Biochemist: The target is a Nocardia transcriptional regulator of the Acidobacterial PadR family: MRITPTVASVLREFLEDPSRSRYGFELMKCCEIPSGSLYPILARLERAAWIIGQSESIDPVKEGRPPRKHYRLTETGTVAARAALANFSAHLDKLSARLRLPVTD

The starting minibinder is: GGGEEEEREEEKEELKLQIENIQFDLIEPRSDLAKYLAARASSPKSMEQIAFLRRYIAELQTSLDEAKARLAAL

Predicted complex (target, then binder):
Amino acid sequence: MRITPTVASVLREFLEDPSRSRYGFELMKCCEIPSGSLYPILARLERAAWIIGQSESIDPVKEGRPPRKHYRLTETGTVAARAALANFSAHLDKLSARLRLPVTD
Amino acid sequence: GGGEEEEREEEKEELKLQIENIQFDLIEPRSDLAKYLAARASSPKSMEQIAFLRRYIAELQTSLDEAKARLAAL
Repeated sequence: MRITPTVASVLREFLEDPSRSRYGFELMKCCEIPSGSLYPILARLERAAWIIGQSESIDPVKEGRPPRKHYRLTETGTVAARAALANFSAHLDKLSARLRLPVTD
Repeated sequence: GGGEEEEREEEKEELKLQIENIQFDLIEPRSDLAKYLAARASSPKSMEQIAFLRRYIAELQTSLDEAKARLAAL
């Protein structure tokens, strides 16, 4: 899976609590990304089995709303996401080290 | 060759999941908007919520239309 800053943001949000289910709107708000960026990422993660998407099991009459689809990390996805973020962070550290100069403010 | 056909089929499957997820997430905001409109809600807070729901639905619909167009092009 190719890790961009946007993908990394989504993975960090899931890793804040890997057992917690997240909704699409929540992820858009927390990651500050539009639906045109989020939903391709969710589809890729879901197809790779890093996340699982499930409909809520609710009584819509009792809850006064339709069920939502929510997502959570799988066990495989948790391990893979941590490894991907570690690699992404290491790459950023290498770039920062090359640009770090003692004469900057 | 065969790698290009596999990549195209993978993109199709990802687009189908994307479309399904957006379609599902459109259900609640559309239902909420319909409830506000049926109640003829007009308070300032209700009008603000209606404006938000219209904007959110429009964003999701645009993403849905783009994904459907991409899938049809494959």

Structural biologist: All structures and binding changes here are computed predictions, not measurements.

Biochemist: Where does the binder's Ile27→Trp variant land relative to the starting design?

Structural biologist: Far above it in predicted binding. On the binder's first helix, Ile27 touches only Pro66 in a target loop, while tryptophan also reaches Pro67. Aromatic rings stack well against prolines, which may explain the gain. This variant becomes the parent.

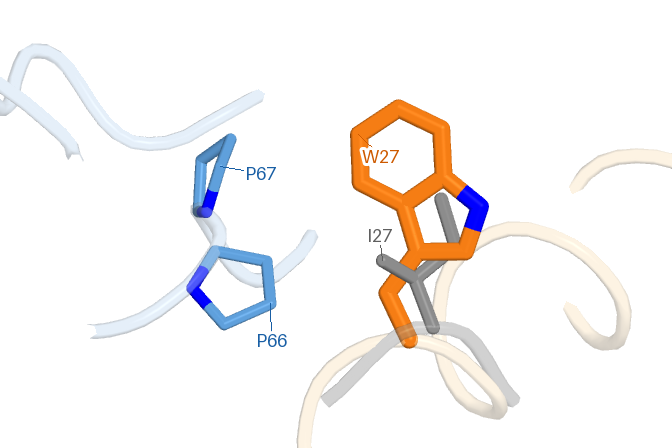
Ile27→Trp beside target Pro66 and Pro67, with the old side chain gray, the new one orange and target residues blue. Here and below, any dashes link polar atoms that lie close in one sampled model; a bond that most other predictions lack is treated as absent in the text.

Biochemist: Does Glu10→Phe + Glu13→Asp + Phe24→Trp + Ser63→Gln improve on the parent?

Structural biologist: No, predicted binding declines sharply, and the binder has no reliable placement. In the parent, Glu10 and, faintly, Glu13 touch target Arg47, Phe24 lies against target Ser55 and Pro67 through Lys69, and Ser63 hydrogen-bonds to target Ser35 and Gly36. Any of these changes could be responsible.

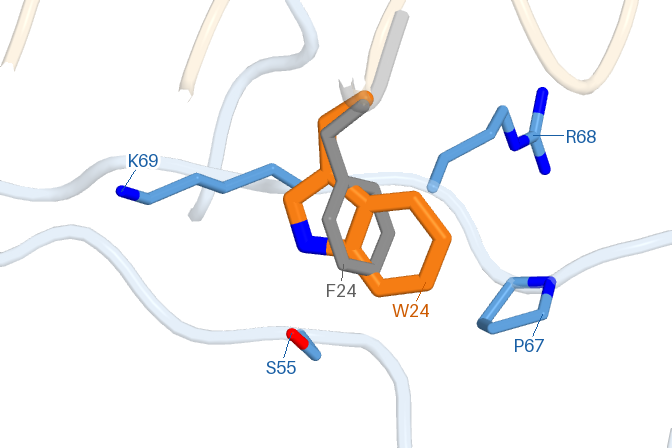
Phe24→Trp on the parent's pose, with target Ser55, Pro67, Arg68 and Lys69.

Biochemist: Weaker or stronger: the binder with Asn21→Ile + Phe52→Leu?

Structural biologist: Much weaker, by prediction, with no dependable pose. Asn21 hydrogen-bonds to target Glu46, Lys69 and Tyr71, which isoleucine's side chain cannot do. Leucine also removes the second-helix ring that rests on target Phe25, so either loss may matter.

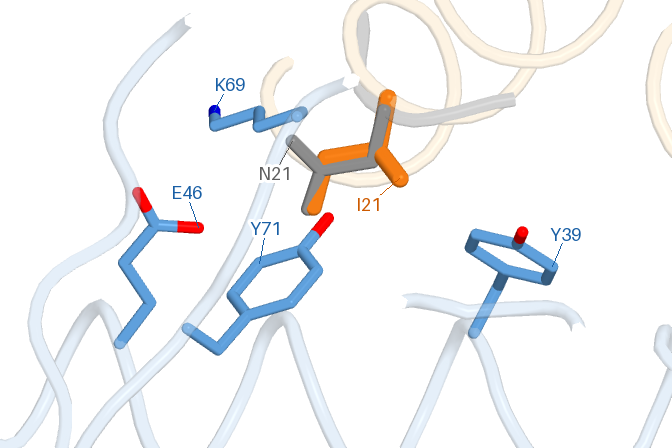
Asn21→Ile on the parent's pose, with target Tyr39, Glu46, Lys69 and Tyr71.

Biochemist: Does Glu10→Arg disrupt association with the target?

Structural biologist: Yes, severely in the model. Glu10 lies against target Arg47, whereas arginine finds no stable partner, plausibly because like charges repel. The binder shifts, losing Asn21's packing on target Lys69 and hydrogen bonds to target Gly64 and Ser35.

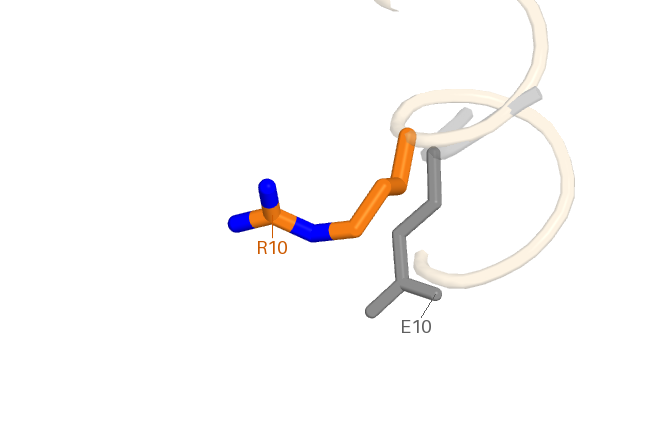
Glu10→Arg with the parent laid onto the new pose, and no target residue close enough to draw.

Biochemist: I'm deciding whether to order Ser31→His + Ser63→Asp. Does it bind better or worse than the parent?

Structural biologist: Neither, it's predicted to be about the same. Histidine keeps serine's contact with target Pro66, adds Arg65 and hydrogen-bonds to the Gly64 backbone. Asp63 preserves the bonds to target Ser35 and Gly36. However, binder Lys35 and Glu59 lose their hydrogen bonds to target Gly64 and Ser35, respectively, perhaps offsetting any gain.

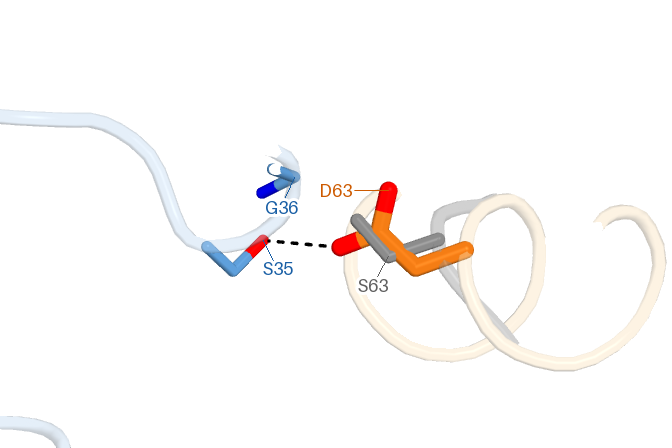
Ser63→Asp beside target Ser35 and Gly36.

Biochemist: Is the binder improved by Ser31→His alone?

Structural biologist: It appears not; predicted binding hardly changes. Histidine again adds contacts with target Gly64 and Arg65, but binder Trp27 slips off target Pro67. That looks like trading one hold on the loop for another. The parent keeps Ser31.

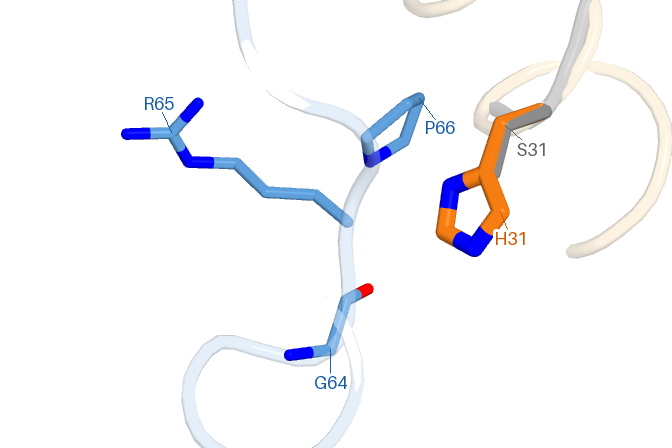
Ser31→His beside target Gly64, Arg65 and Pro66.

Biochemist: Where does Ser63→Asp + Arg70→Gln land relative to the parent?

Structural biologist: Above it in predicted binding, so both mutations carry forward. On the second helix, Asp63 retains serine's hydrogen bonds to target Ser35 and the Gly36 backbone. Position 70 has no stable contact before or after, and binder Glu59 loses most of its hold on target Ser35. These contacts don't explain the gain. The binder becomes more negative, which might suit this arginine-rich target, but neither mutation is isolated.

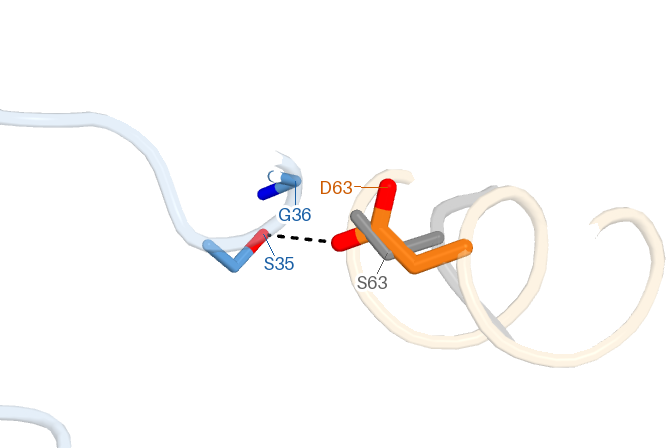
Ser63→Asp with target Ser35 and Gly36.

Biochemist: Compared with this parent, does Glu10→Ser + Glu13→Trp + Asn21→Pro + Glu59→Asp improve binding?

Structural biologist: No, predicted binding falls steeply and the pose is uncertain. Serine cannot form the salt bridge Glu10 now makes with target Arg47, and tryptophan adds bulk beside it. Proline removes Asn21's hydrogen-bonding amide and may kink the helix. Glu59 only grazes target Ser35, but the effects can't be separated.

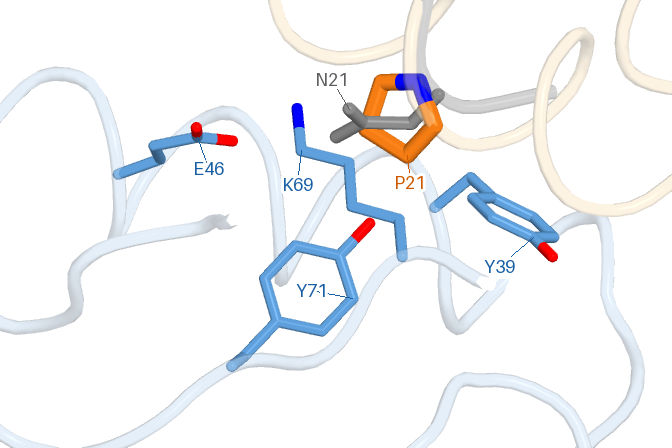
Asn21→Pro on the parent's pose, with target Tyr39, Glu46, Lys69 and Tyr71.

Biochemist: Weaker or stronger: Glu10→Arg on the current parent?

Structural biologist: Far weaker in the prediction, this time without a trustworthy pose. A positive charge replaces the salt-bridge partner of target Arg47. Seeing a large loss from this single mutation in two parents supports charge repulsion as the reason.

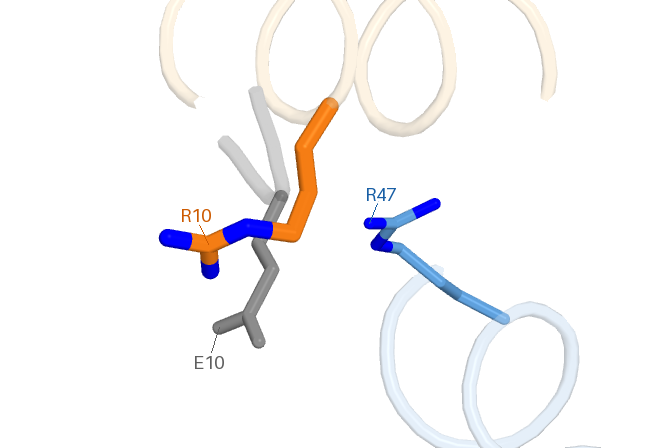
Glu10→Arg beside target Arg47.

Biochemist: Does Glu14→Asn + Glu59→Gln disrupt association?

Structural biologist: Yes, the modelled association suffers badly. Glu14 rests against Ala43, Arg44 and Arg47 on a target helix, forming a salt bridge with Arg47. The shorter, neutral asparagine only brushes them. Position 59 grazes target Ser35 either way, so I suspect the lost bridge, though it isn't tested alone.

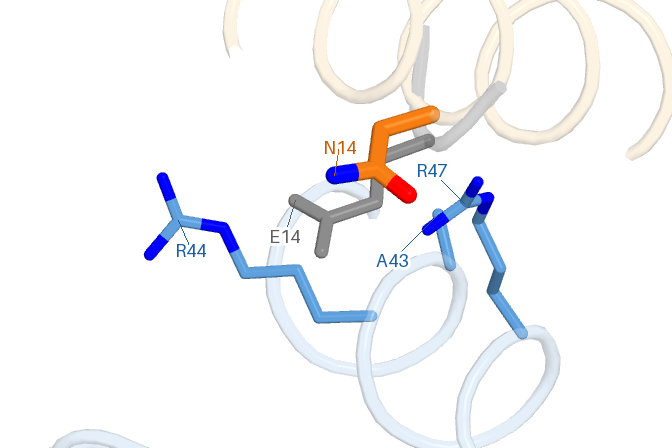
Glu14→Asn beside target Ala43, Arg44 and Arg47.

Biochemist: If I order Leu17→Tyr + Glu28→Asp, should I expect better or worse binding?

Structural biologist: Expect much worse, with no convincing pose. Leu17 nestles against target Ala43, Glu46 and Arg47, where tyrosine may be too large. Aspartate keeps Glu28's charge but may be too short for its salt bridge to target Arg68.

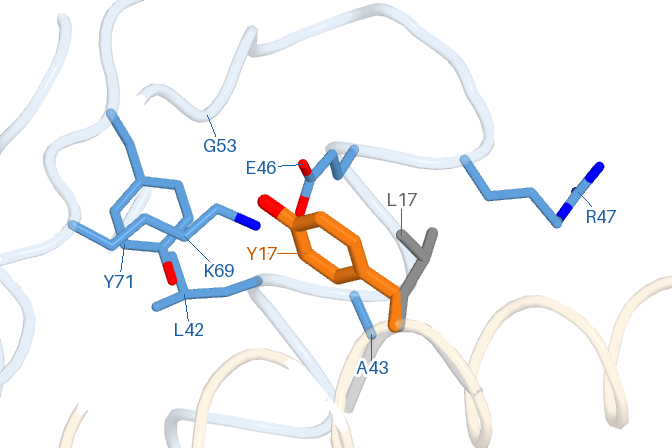
Leu17→Tyr on the parent's pose, with target residues including Ala43, Glu46 and Arg47.

Biochemist: Is the binder improved by Lys16→Glu + Asp25→Glu + Trp27→Arg + Ser31→His?

Structural biologist: It appears so; predicted binding improves, making this the parent. Position 16 has no stable contact either way. Glu25 keeps aspartate's hydrogen bond to target Tyr39, Arg27 keeps target Pro66 but releases Pro67, and His31 adds target Arg65. Elsewhere, binder Phe24, Lys35 and Leu60 lose contact with target Pro67, Gly64 and Tyr39, respectively. The contacts don't account for the gain, and His31 alone was neutral earlier, so the credit goes to the combination.

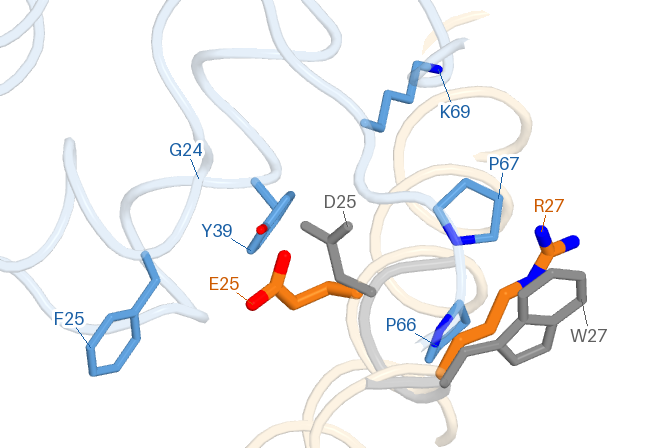
Asp25→Glu and Trp27→Arg, with target residues including Phe25, Tyr39, Pro66 and Pro67.

Biochemist: Where does Glu14→Tyr + Asn21→Phe land against that parent?

Structural biologist: Far below it in the prediction, with no settled pose. Tyrosine gives up the salt bridge to target Arg47, and phenylalanine gives up hydrogen bonds to target Glu46 and Lys69. Both put large rings at polar sites, which probably fits poorly.

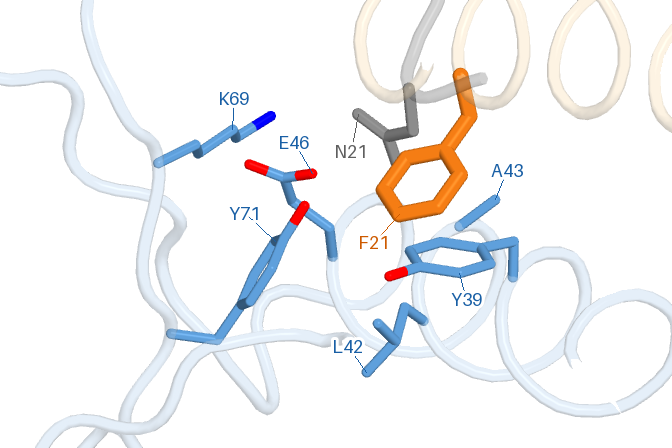
Asn21→Phe with target residues including Tyr39, Glu46, Lys69 and Tyr71.

Biochemist: Does Leu17→Gln + Gln18→Glu + Phe24→Tyr + Tyr56→Ala bind better than the parent?

Structural biologist: No, computed binding declines greatly. Gln17 loses target Arg47 and Tyr24 loses target Arg68, although Glu18 still touches target Tyr39 and Pro40. Alanine cannot fill Tyr56's place against target Phe25 and Met28. Binder Phe52 also leaves that patch, and Glu14's salt bridge breaks. The damage seems spread across both helices.

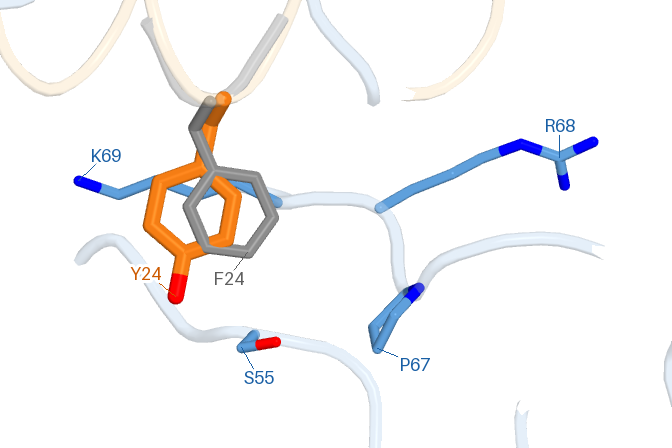
Phe24→Tyr beside target Ser55, Pro67, Arg68 and Lys69.

Biochemist: Weaker or stronger: the binder with His31→Gln?

Structural biologist: Predicted to be much weaker, with no reliable placement. Histidine lies against target Arg65 and Pro66, and its ring may suit them better than flexible glutamine. Yet serine served here in earlier parents, so the contacts don't explain so large a drop.

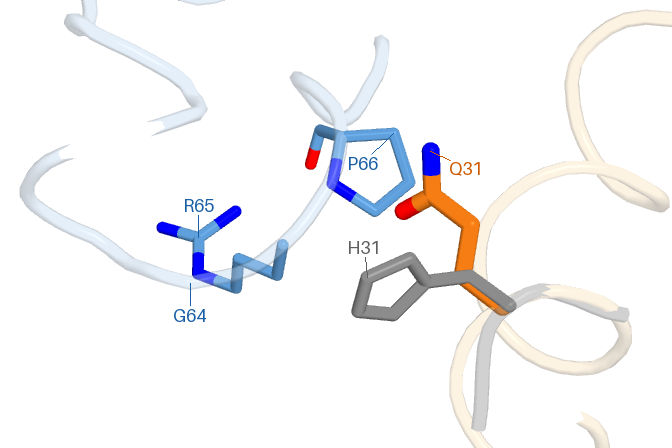
His31→Gln on the parent's pose, with target Gly64, Arg65 and Pro66.

Biochemist: Does Glu14→Gln + Gln18→Asn + Asn21→Thr + Asp63→Glu disrupt association?

Structural biologist: Yes, heavily in the prediction, leaving the pose uncertain. The swaps look mild, but Gln14 lacks the charge that pairs with target Arg47. The others alter reach or shape: position 18 toward target Tyr39 and Pro40, 21 toward Glu46 and Lys69, and 63 toward Ser35 and Gly36. Hydrogen bonds need precise geometry, so several could suffer.

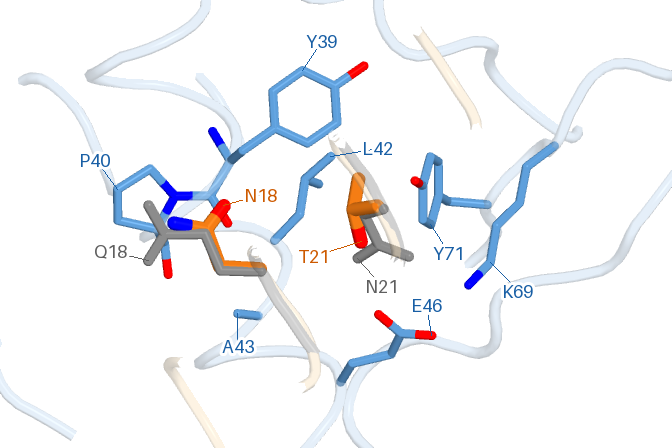
Asn21→Thr and Gln18→Asn on the parent's pose, with target residues including Tyr39, Pro40, Glu46 and Lys69.

Biochemist: Suppose I order Glu14→Gln + Leu17→Gln + Glu28→Arg + Asp63→Glu. Better or worse?

Structural biologist: Far worse in predicted binding, and no pose is dependable. The acids pairing with target Arg47 and Arg68 are gone, and Arg28 would face a like charge. Position 17 turns polar and 63 lengthens too, so no single cause can be assigned.

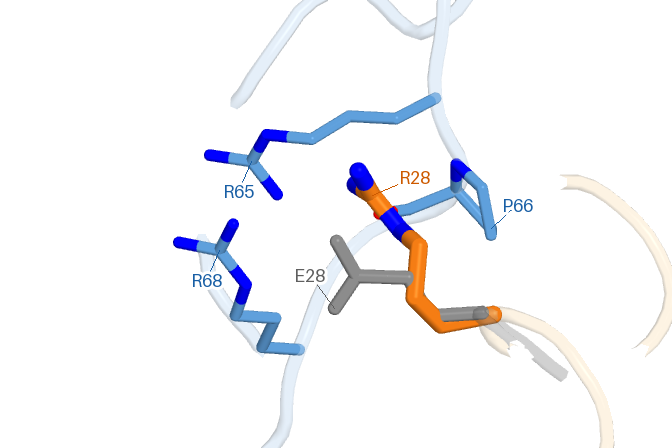
Glu28→Arg on the parent's pose, with target Arg65, Pro66 and Arg68.

Biochemist: Is the binder improved by Leu17→Tyr alone?

Structural biologist: It appears not; predicted binding worsens sharply. Tyrosine keeps contact with target Arg47 but loses Ala43 and Glu46, suggesting that its ring cannot settle against the helix as leucine does. This mutation could by itself account for the earlier drop alongside Glu28→Asp.

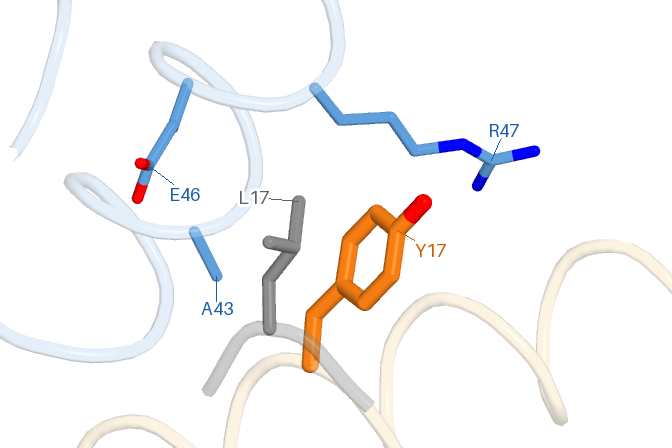
Leu17→Tyr beside target Ala43, Glu46 and Arg47.

Biochemist: Which design is best overall?

Structural biologist: The one carrying Lys16→Glu + Asp25→Glu + Ile27→Arg + Ser31→His + Ser63→Asp + Arg70→Gln. It is predicted to bind far better than the starting design, with a confidently modelled interface.

Its sequence is: GGGEEEEREEEKEELELQIENIQFELREPRHDLAKYLAARASSPKSMEQIAFLRRYIAELQTDLDEAKAQLAAL

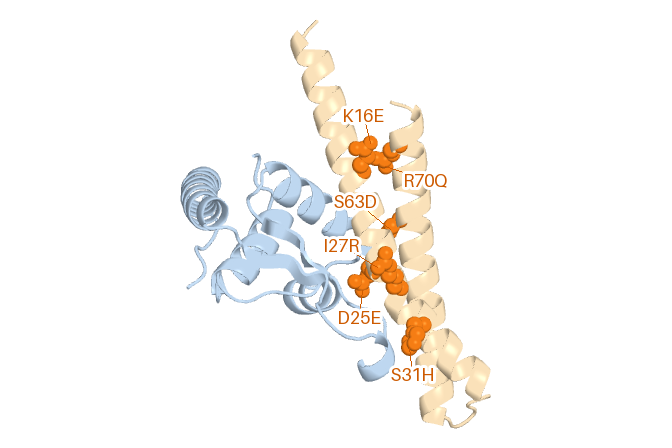
The final complex, with the target pale blue, the binder pale orange and side chains that differ from the start as orange spheres.

Biochemist: What does this target want from a binder?

Structural biologist: The predictions favor acids facing its arginines: binder Glu10 and Glu14 at Arg47, and Glu28 at Arg68. Between them, they favor a compact hydrophobic Leu17 against target Ala43, a small amide at 21 bonding to target Glu46 and Lys69, and an acid at 25 for target Tyr39. Binder Phe24 sits against target Ser55, Arg68 and Lys69. The loop around target Pro66 accepts tryptophan or, amid other changes, arginine at binder position 27, and histidine at 31. On the second helix, aromatic Phe52 and Tyr56 cover target Phe25, while a short serine or aspartate at 63 bonds to target Ser35 and Gly36.

The clearest things to avoid, each tested alone, are arginine at 10, tyrosine at 17 and glutamine at 31. Every variant replacing binder Glu14, Asn21, Phe24 or Glu28 is also predicted to bind much worse, but always alongside other mutations, so the case for keeping each is less direct.